# Reshaping a minibinder against a putative antidote protein

A phenylalanine near the start of the target chain sits against side chains from three of the binder's helices. Beside it runs a strip of leucines, aromatic rings and acidic residues. The target is a putative addiction module antidote protein from unclassified Candidatus Dependentiae, possibly a single domain of it. Every structure and binding effect here is computed, and none is measured.

Target: MKRSQAFNDLLVESLKDPQEAIAYLNAVLEDCKDGGQESQAVLLFAFKNVIEAQGGITQLAKKSGLGRESLYKTLSHKGNPKLSTLTTLINAMGFDLKICIPSKR

Starting binder, 89 residues: DEYDEYVDEFAKMLNEIAEELIEESKSEEEAELAREIAEEILEEAREAVEGADPEEIPQYRAQFRNLIRNKPKVKAYMKKAVEEYLKEQ

Folding the sequences together gives this model.
Amino acid sequence: MKRSQAFNDLLVESLKDPQEAIAYLNAVLEDCKDGGQESQAVLLFAFKNVIEAQGGITQLAKKSGLGRESLYKTLSHKGNPKLSTLTTLINAMGFDLKICIPSKR
Amino acid sequence: DEYDEYVDEFAKMLNEIAEELIEESKSEEEAELAREIAEEILEEAREAVEGADPEEIPQYRAQFRNLIRNKPKVKAYMKKAVEEYLKEQ
């Protein structure tokens, strides 16, 4: 056990719970409302964290039917997935997209 | 700064957990490991924050929020780490 892994291991362990994974992704979306490239990169990195908790990119590629190499590229800091790719990823992770009215604020 | 508030809140939670594990410990070795593990997690979290680009801040904020609302899971992780260290002795 090395110092550089303790925080990451804790994060990954917490995200194995689907309810916590959803809460984490939604919190990132709330903080990334402007739709800019920075916000997109942060969201894609959050997806990588959840995917790691679910068994990694190789398992996701198998479930989604997407290529492993394509997924690495899509989830990179410069990735720009098409809407169809994003929808496929979210469904493969076991989640649905929904539109909601923001809470009071 | 709001960012520092999340790191400080996370640090406070880690210290609370460490104190709980120390009170539950059965040896000075177990108590010291609980403190060391809390310090390791916090130091690593601070190093990650220090090295972050401004555009990474929302991600770290979300990560800290997730951990702070999951104190029982954080405590379970720290307790397991203490137990694993003791086995390696």
């Amino acid at each position: 056990m090395k110092r550089s892994q303790a925080f990451n291991d804790l994060l990954v362990e917490s995200l194995k719970d689907p309810q916590e994974a959803i809460a984490y992704l939604n919190a990132v979306l709330e903080d990334c409302k402007d739709g800019g490239q920075e916000s997109q990169a942060v969201l894609l990195f959050a997806f990588k964290n959840v995917i790691e908790a679910q068994g990694g990119i190789t398992q996701l590629a198998k479930k989604s039917g997407l290529g492993r190499e394509s997924l690495y590229k899509t989830l990179s800091h410069k990735g720009n997935p098409k809407l169809s790719t994003l929808t496929t990823l979210i469904n493969a992770m076991g989640f649905d997209l929904k539109i909601c009215i923001p809470s009071k604020r | 700064d709001e960012y520092d508030e999340y790191v400080d809140e996370f640090a406070k939670m880690l210290n609370e957990i460490a104190e709980e594990l120390i009170e539950e410990s059965k040896s000075e070795e177990e108590a010291e490991l609980a403190r060391e593990i809390a310090e390791e997690i916090l130091e690593e979290a601070r190093e990650a924050v220090e090295g972050a680009d401004p555009e990474e801040i929302p991600q770290y904020r979300a990560q800290f929020r997730n951990l702070i609302r999951n104190k029982p899971k954080v405590k379970a992780y720290m307790k397991k780490a203490v137990e694993e260290y003791l086995k390696e002795q």

Each trial mutates the current lead, the best design so far. Mutations always belong to the binder, and their contact partners to the target.

## Trial 1: P58R

P58, in binder helix 3, rests against target V42. P58R leaves the design a stronger predicted binder and becomes the current lead.

Arginine keeps the V42 contact, forms a salt bridge with target D31, and hydrogen-bonds to S39 and the D31 backbone. The gain likely comes from a long, positive side chain reaching polar partners that proline cannot.

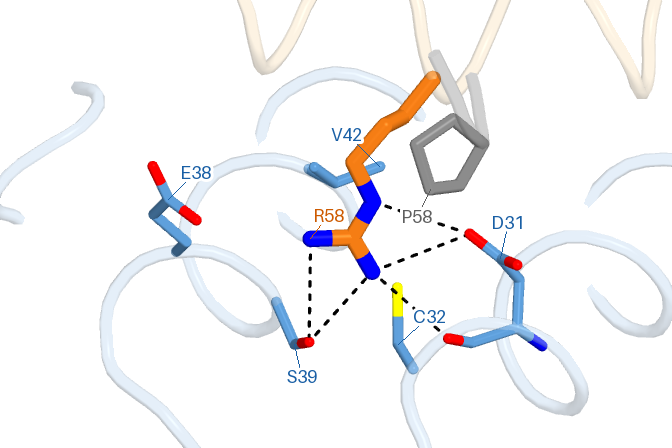
P58R near target D31, S39 and V42, with the old side chain gray, the new one orange and target residues blue. The close-ups each come from a single predicted structure, whose polar contacts are dashed; only those that persist from model to model count as bonds in the text.

## Trial 2: A62L and L67M

In helix 3, A62 touches target Y24, while L67 lies against L10 and L11. My guess from the prediction is that the pair greatly weakens binding, so the lead stays.

M67 keeps both leucine contacts. L62 trades Y24 for A27, V28 and D31, and binder N66 loses its hydrogen bond to the target E20 backbone. Extra bulk at 62 may displace the helix, although methionine could share the blame.

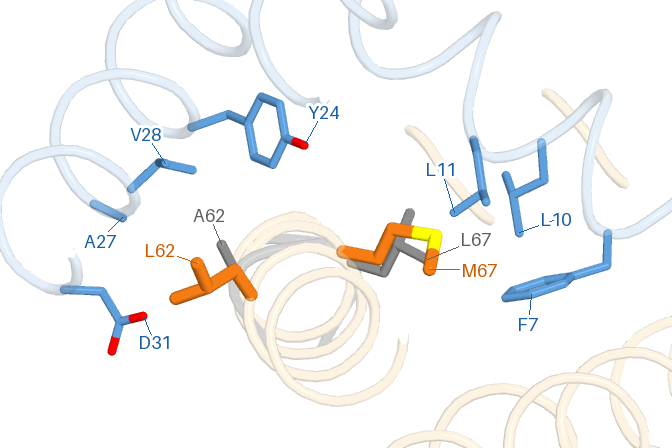
A62L and L67M with target L10, L11, Y24, A27, V28 and D31.

## Trial 3: Q63M

Q63, in helix 3, packs against target L11 and Y24. Taken on its own, Q63M appears to disfavor binding in the model and is dropped.

Methionine keeps both contacts and reaches target N49, but binder Q59 loses its hydrogen bond to that residue. Glutamine's polar tip may suit this neighborhood better, despite the greasy surfaces nearby.

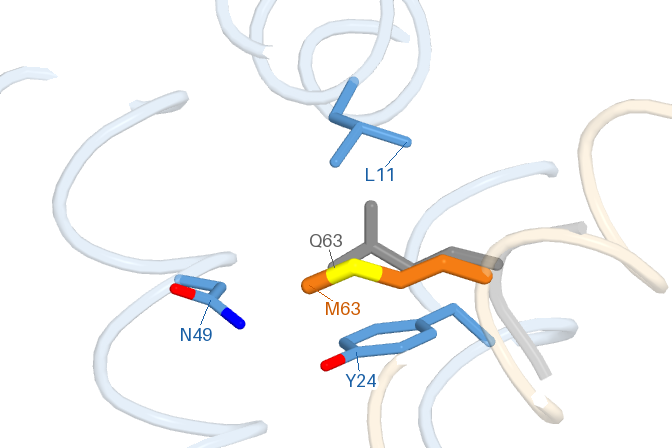
Q63M with target L11, Y24 and N49.

## Trial 4: A45T and A62L

A45, in helix 2, touches target F7, and A62 touches Y24. Computed against the current lead, the pair is strongly negative for binding and is discarded.

The model cannot place this binder reliably, so there are no contacts to interpret. Both mutations enlarge an alanine facing an aromatic ring, which makes crowding plausible.

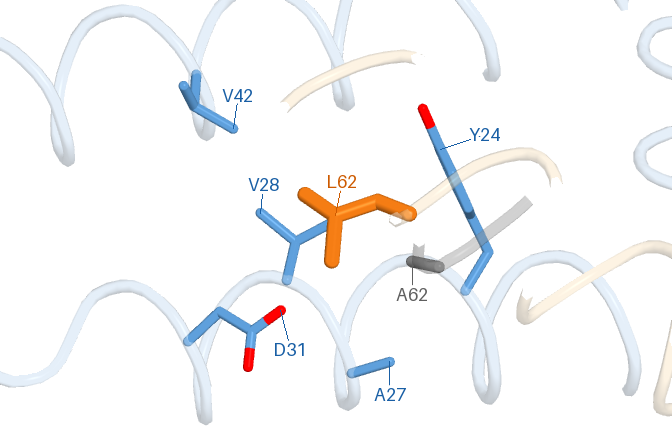
A62L with target Y24, A27, V28, D31 and V42.

## Trial 5: A45E and E88Q

A45 meets target F7, whereas E88, in helix 4, has no lasting partner. The prediction is that these mutations probably leave the binder holding the target far less tightly, and neither is kept.

Again, no trustworthy complex emerges. A larger, charged group beside F7 is the likelier culprit, but it is not tested alone.

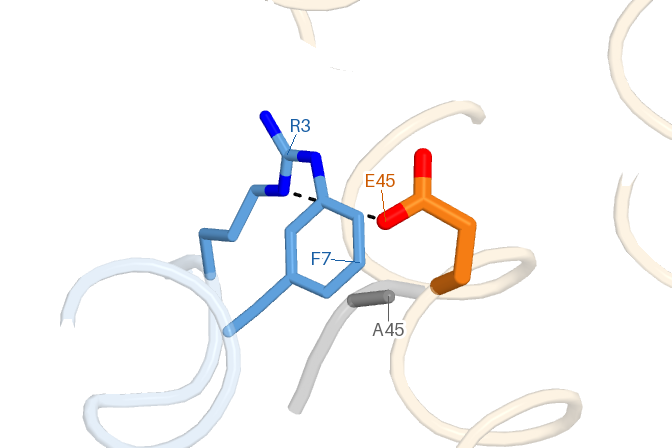
A45E with target R3 and F7.

## Trial 6: E40D and Y77F

E40, in helix 2, only grazes target R3, S4 and A6. Y77, in helix 4, packs against D9 and L10 and hydrogen-bonds to the A6 backbone. The modelled interaction benefits, and both mutations join the lead.

D40 forms a salt bridge with target R3. F77 gives up the hydrogen bond but extends its packing to M1 and E13, while binder V74 gains contact with L10. A better-placed charge, a resettled ring or both could explain the gain.

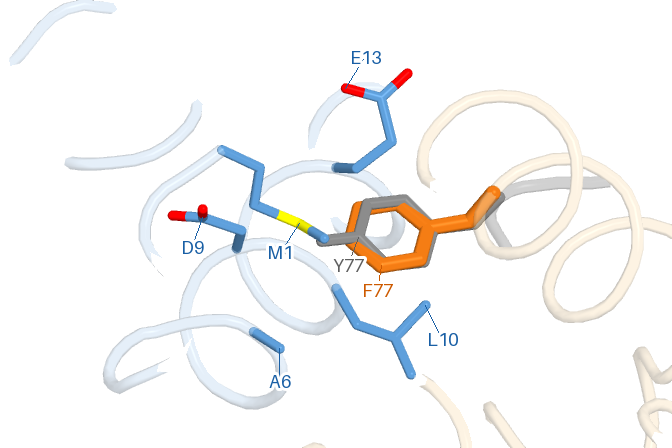
Y77F with target M1, A6, D9, L10 and E13.

## Trial 7: Q59G and Q63A

In helix 3, Q59 hydrogen-bonds to target Y24 and N49 and leans on F45, while Q63 covers L11 and Y24. The pair leaves a much weaker predicted binder and is set aside.

G59 hardly reaches the target, and A63 retains only L11. Trimming both side chains removes hydrogen bonds and probably leaves a hollow around Y24.

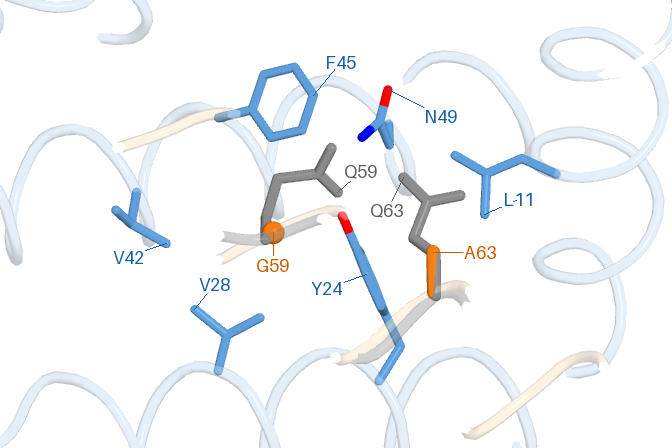
Q59G and Q63A with target L11, Y24, F45 and N49.

## Trial 8: E55D and R58W

E55, in helix 3, lies across target A41, V42 and F45. R58 touches V42 and hydrogen-bonds to S39 and the D31 backbone. Going by the model, my guess is that the pair sharply weakens binding, so the lead is unchanged.

D55 has no steady partner, and W58 keeps only V42. Aspartate seems to offer too little nonpolar surface, while tryptophan fails to replace arginine's hydrogen bonds. Either loss could matter.

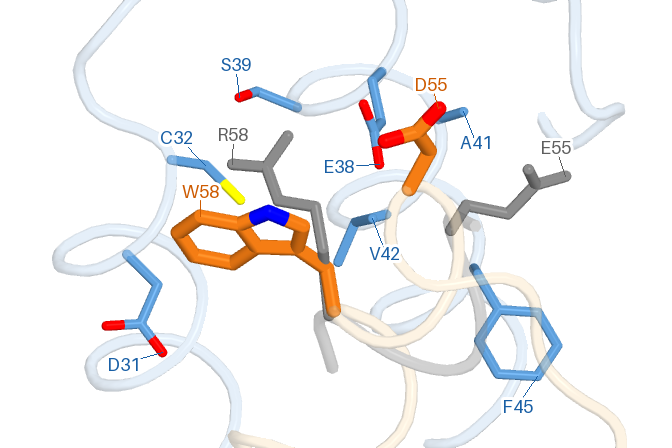
E55D and R58W with target D31, S39, A41, V42 and F45.

## Trial 9: R69K and F77L

R69, in helix 3, just brushes target A23, while F77 spans M1, D9, L10 and E13. Taken together, the mutations appear to disfavor predicted binding strongly and are dropped.

K69 makes no lasting contact. L77 shifts toward target S14, leaving M1 and D9, and binder F10 and L67 both lose target L10. A broad aromatic ring at 77 may help organize this patch, though R69K could contribute.

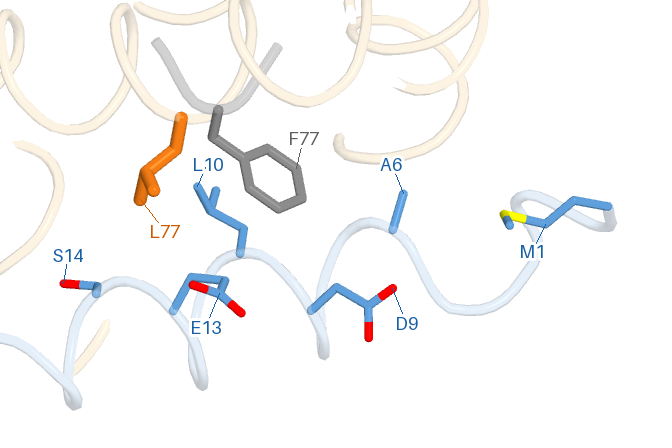
F77L with target M1, D9, L10, E13 and S14.

## Trial 10: Q63N and R65W

Q63 sits against target L11 and Y24, while R65, on the same helix, skims A27 and D31. Computed against the current lead, the outcome is heavily negative for binding, and the pair is discarded.

The binder's placement is too uncertain to explain why. Asparagine may be too short, or tryptophan too bulky.

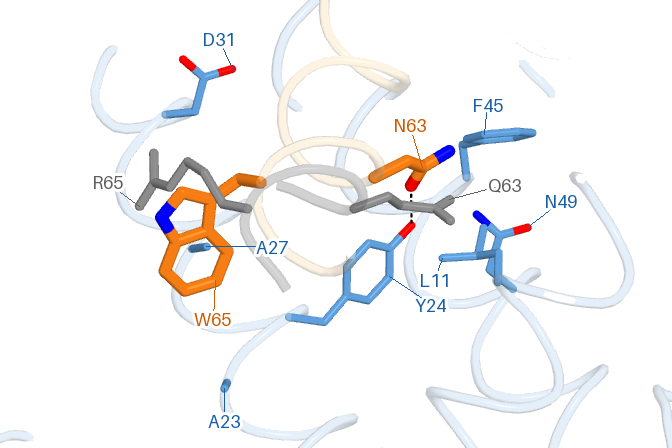
Q63N and R65W with target L11, Y24, A27 and D31.

## Trial 11: E44S and E55T

E44, in helix 2, packs against target S4, Q5 and F7 and hydrogen-bonds to the backbone of Q5, A6 and F7. E55 rests on A41, V42 and F45. In the model, the pair probably leaves the binder holding the target more tightly, and it becomes the current lead.

S44 keeps only the bond to the F7 backbone. T55 preserves the packing and adds a hydrogen bond to target H77. Threonine's methyl and hydroxyl may suit this mixed surface, and shedding negative charge near a hydrophobic site may also help. Neither mutation can be credited separately.

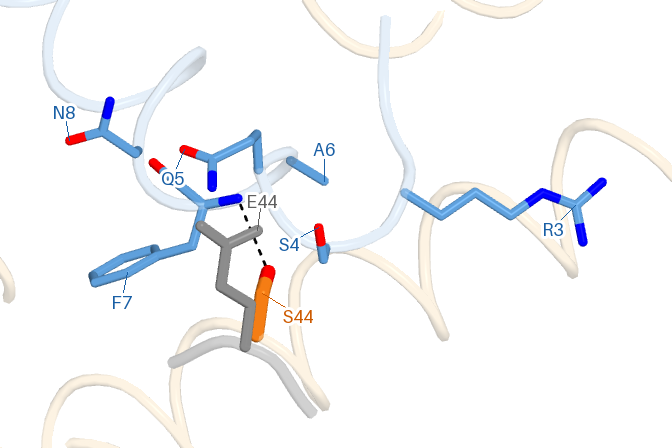
E44S with target S4, Q5, A6 and F7.

## Trial 12: A45I and A62I

A45 contacts target F7, and A62 now touches Y24 and A27. The predicted interaction suffers, so both alanines stay.

I45 still meets F7, and I62 adds V28 and D31. However, binder F10 and I41 lose F7, and N66 loses its bond to the E20 backbone. Larger side chains seem to win contacts at their neighbors' expense.

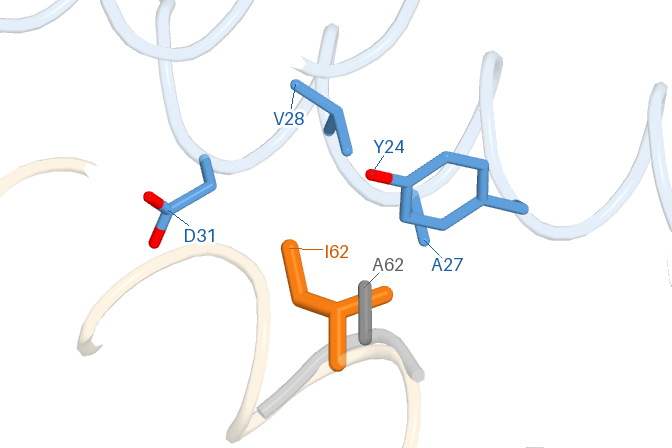
A62I with target Y24, A27, V28 and D31.

## Trial 13: A45I and T55A

A45 faces target F7, while T55 packs against A41, V42 and F45 and bonds to H77. The pair leaves a weaker predicted binder and is not carried forward.

A55 loses F45 and H77. With I45 present, binder F10 again loses target F7. Crowding at 45 and missing contacts at 55 are both plausible causes.

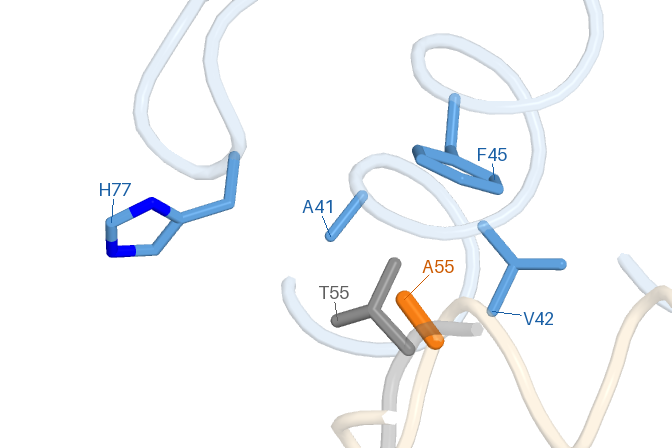
T55A with target A41, V42, F45 and H77.

## Trial 14: Q59G

Q59 hydrogen-bonds to target Y24 and N49 and packs against Y24 and F45. My guess, based on the computation, is that Q59G weakens binding, so glutamine stays.

Glycine only grazes Y24 and V42, and binder T55 loses its bond to target H77. This single mutation shows that Q59 matters in the model, likely through its contacts and perhaps because glycine loosens helices.

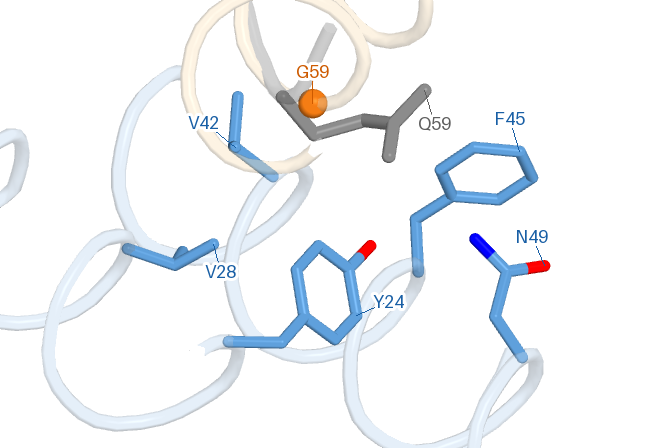
Q59G with target Y24, V42, F45 and N49.

## Trial 15: F64M

F64, in helix 3, packs against target F7. By itself, F64M appears to disfavor modelled binding and is dropped.

Methionine still touches F7, but binder T55 and N66 lose their hydrogen bonds to target H77 and E20, respectively. A rigid ring may seat the whole helix better than a flexible chain does.

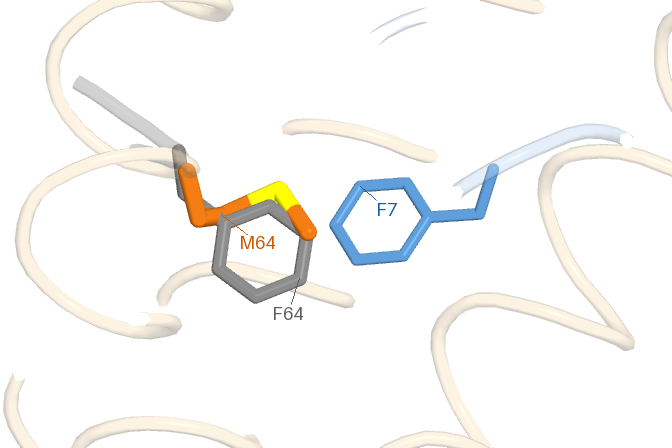
F64M with target F7.

## Trial 16: Q63I and N66Y

Q63 lies against target L11 and Y24. N66, also in helix 3, touches Y24 and hydrogen-bonds to both the side chain and backbone of E20. Computed against the current lead, the pair is strongly negative for binding, and the lead stands.

I63 adds F7 and F45, while Y66 adds L11, S14 and L15 but loses the backbone bond. Farther along, binder T55 loses V42 and H77, and E56 loses F45. The added bulk may lever that end of the helix away.

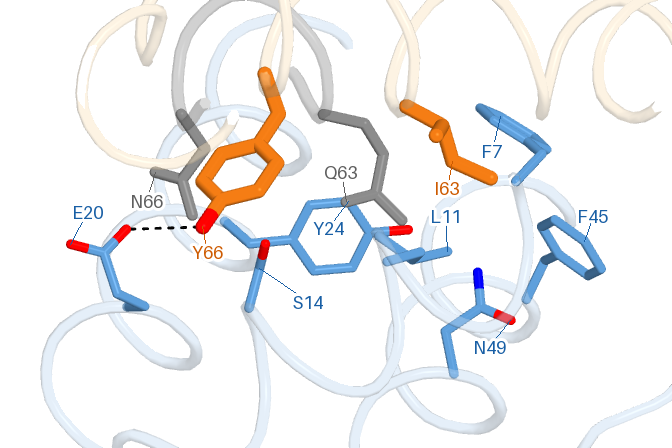
Q63I and N66Y with target F7, L11, S14, E20, Y24 and F45.

## The resulting design

The best design comes from trial 11 and carries E40D, E44S, E55T, P58R and Y77F. It is predicted to bind far better than the starting binder, with a confidently modelled interface.

Final binder: DEYDEYVDEFAKMLNEIAEELIEESKSEEEAELAREIAEDILESAREAVEGADPTEIRQYRAQFRNLIRNKPKVKAFMKKAVEEYLKEQ

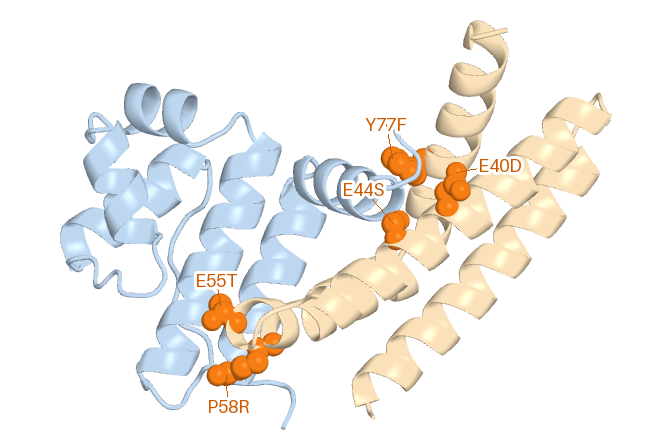
The final complex, with the target pale blue, the binder pale orange and side chains that differ from the start as orange spheres.

## What this target wants

The predictions favor a close, largely hydrophobic fit around target F7 and L10, supplied by binder F10, I41, A45, Y60, F64, L67, V74 and F77. Aromatic rings fare best at 64 and 77, and alanine at 45 and 62. Every variant enlarging either alanine fares worse, although each carries a second mutation.

Around target Y24 and F45, the predictions favor side chains that combine packing with polar groups: threonine at 55, glutamine at 59 and 63, and asparagine at 66. Arginine at 58 reaches target D31 and S39, and a small serine at 44 suffices to bond to the F7 backbone. At the rim, binder E36 and D40 pair with target R3, binder R61 with D31, and binder K73 with D17.

The models argue against stripping the side chain from 59, swapping glutamine at 63 for a hydrophobic residue, and adding bulk simply to touch more of the target. New contacts often come at the cost of hydrogen bonds and packing elsewhere along the helix.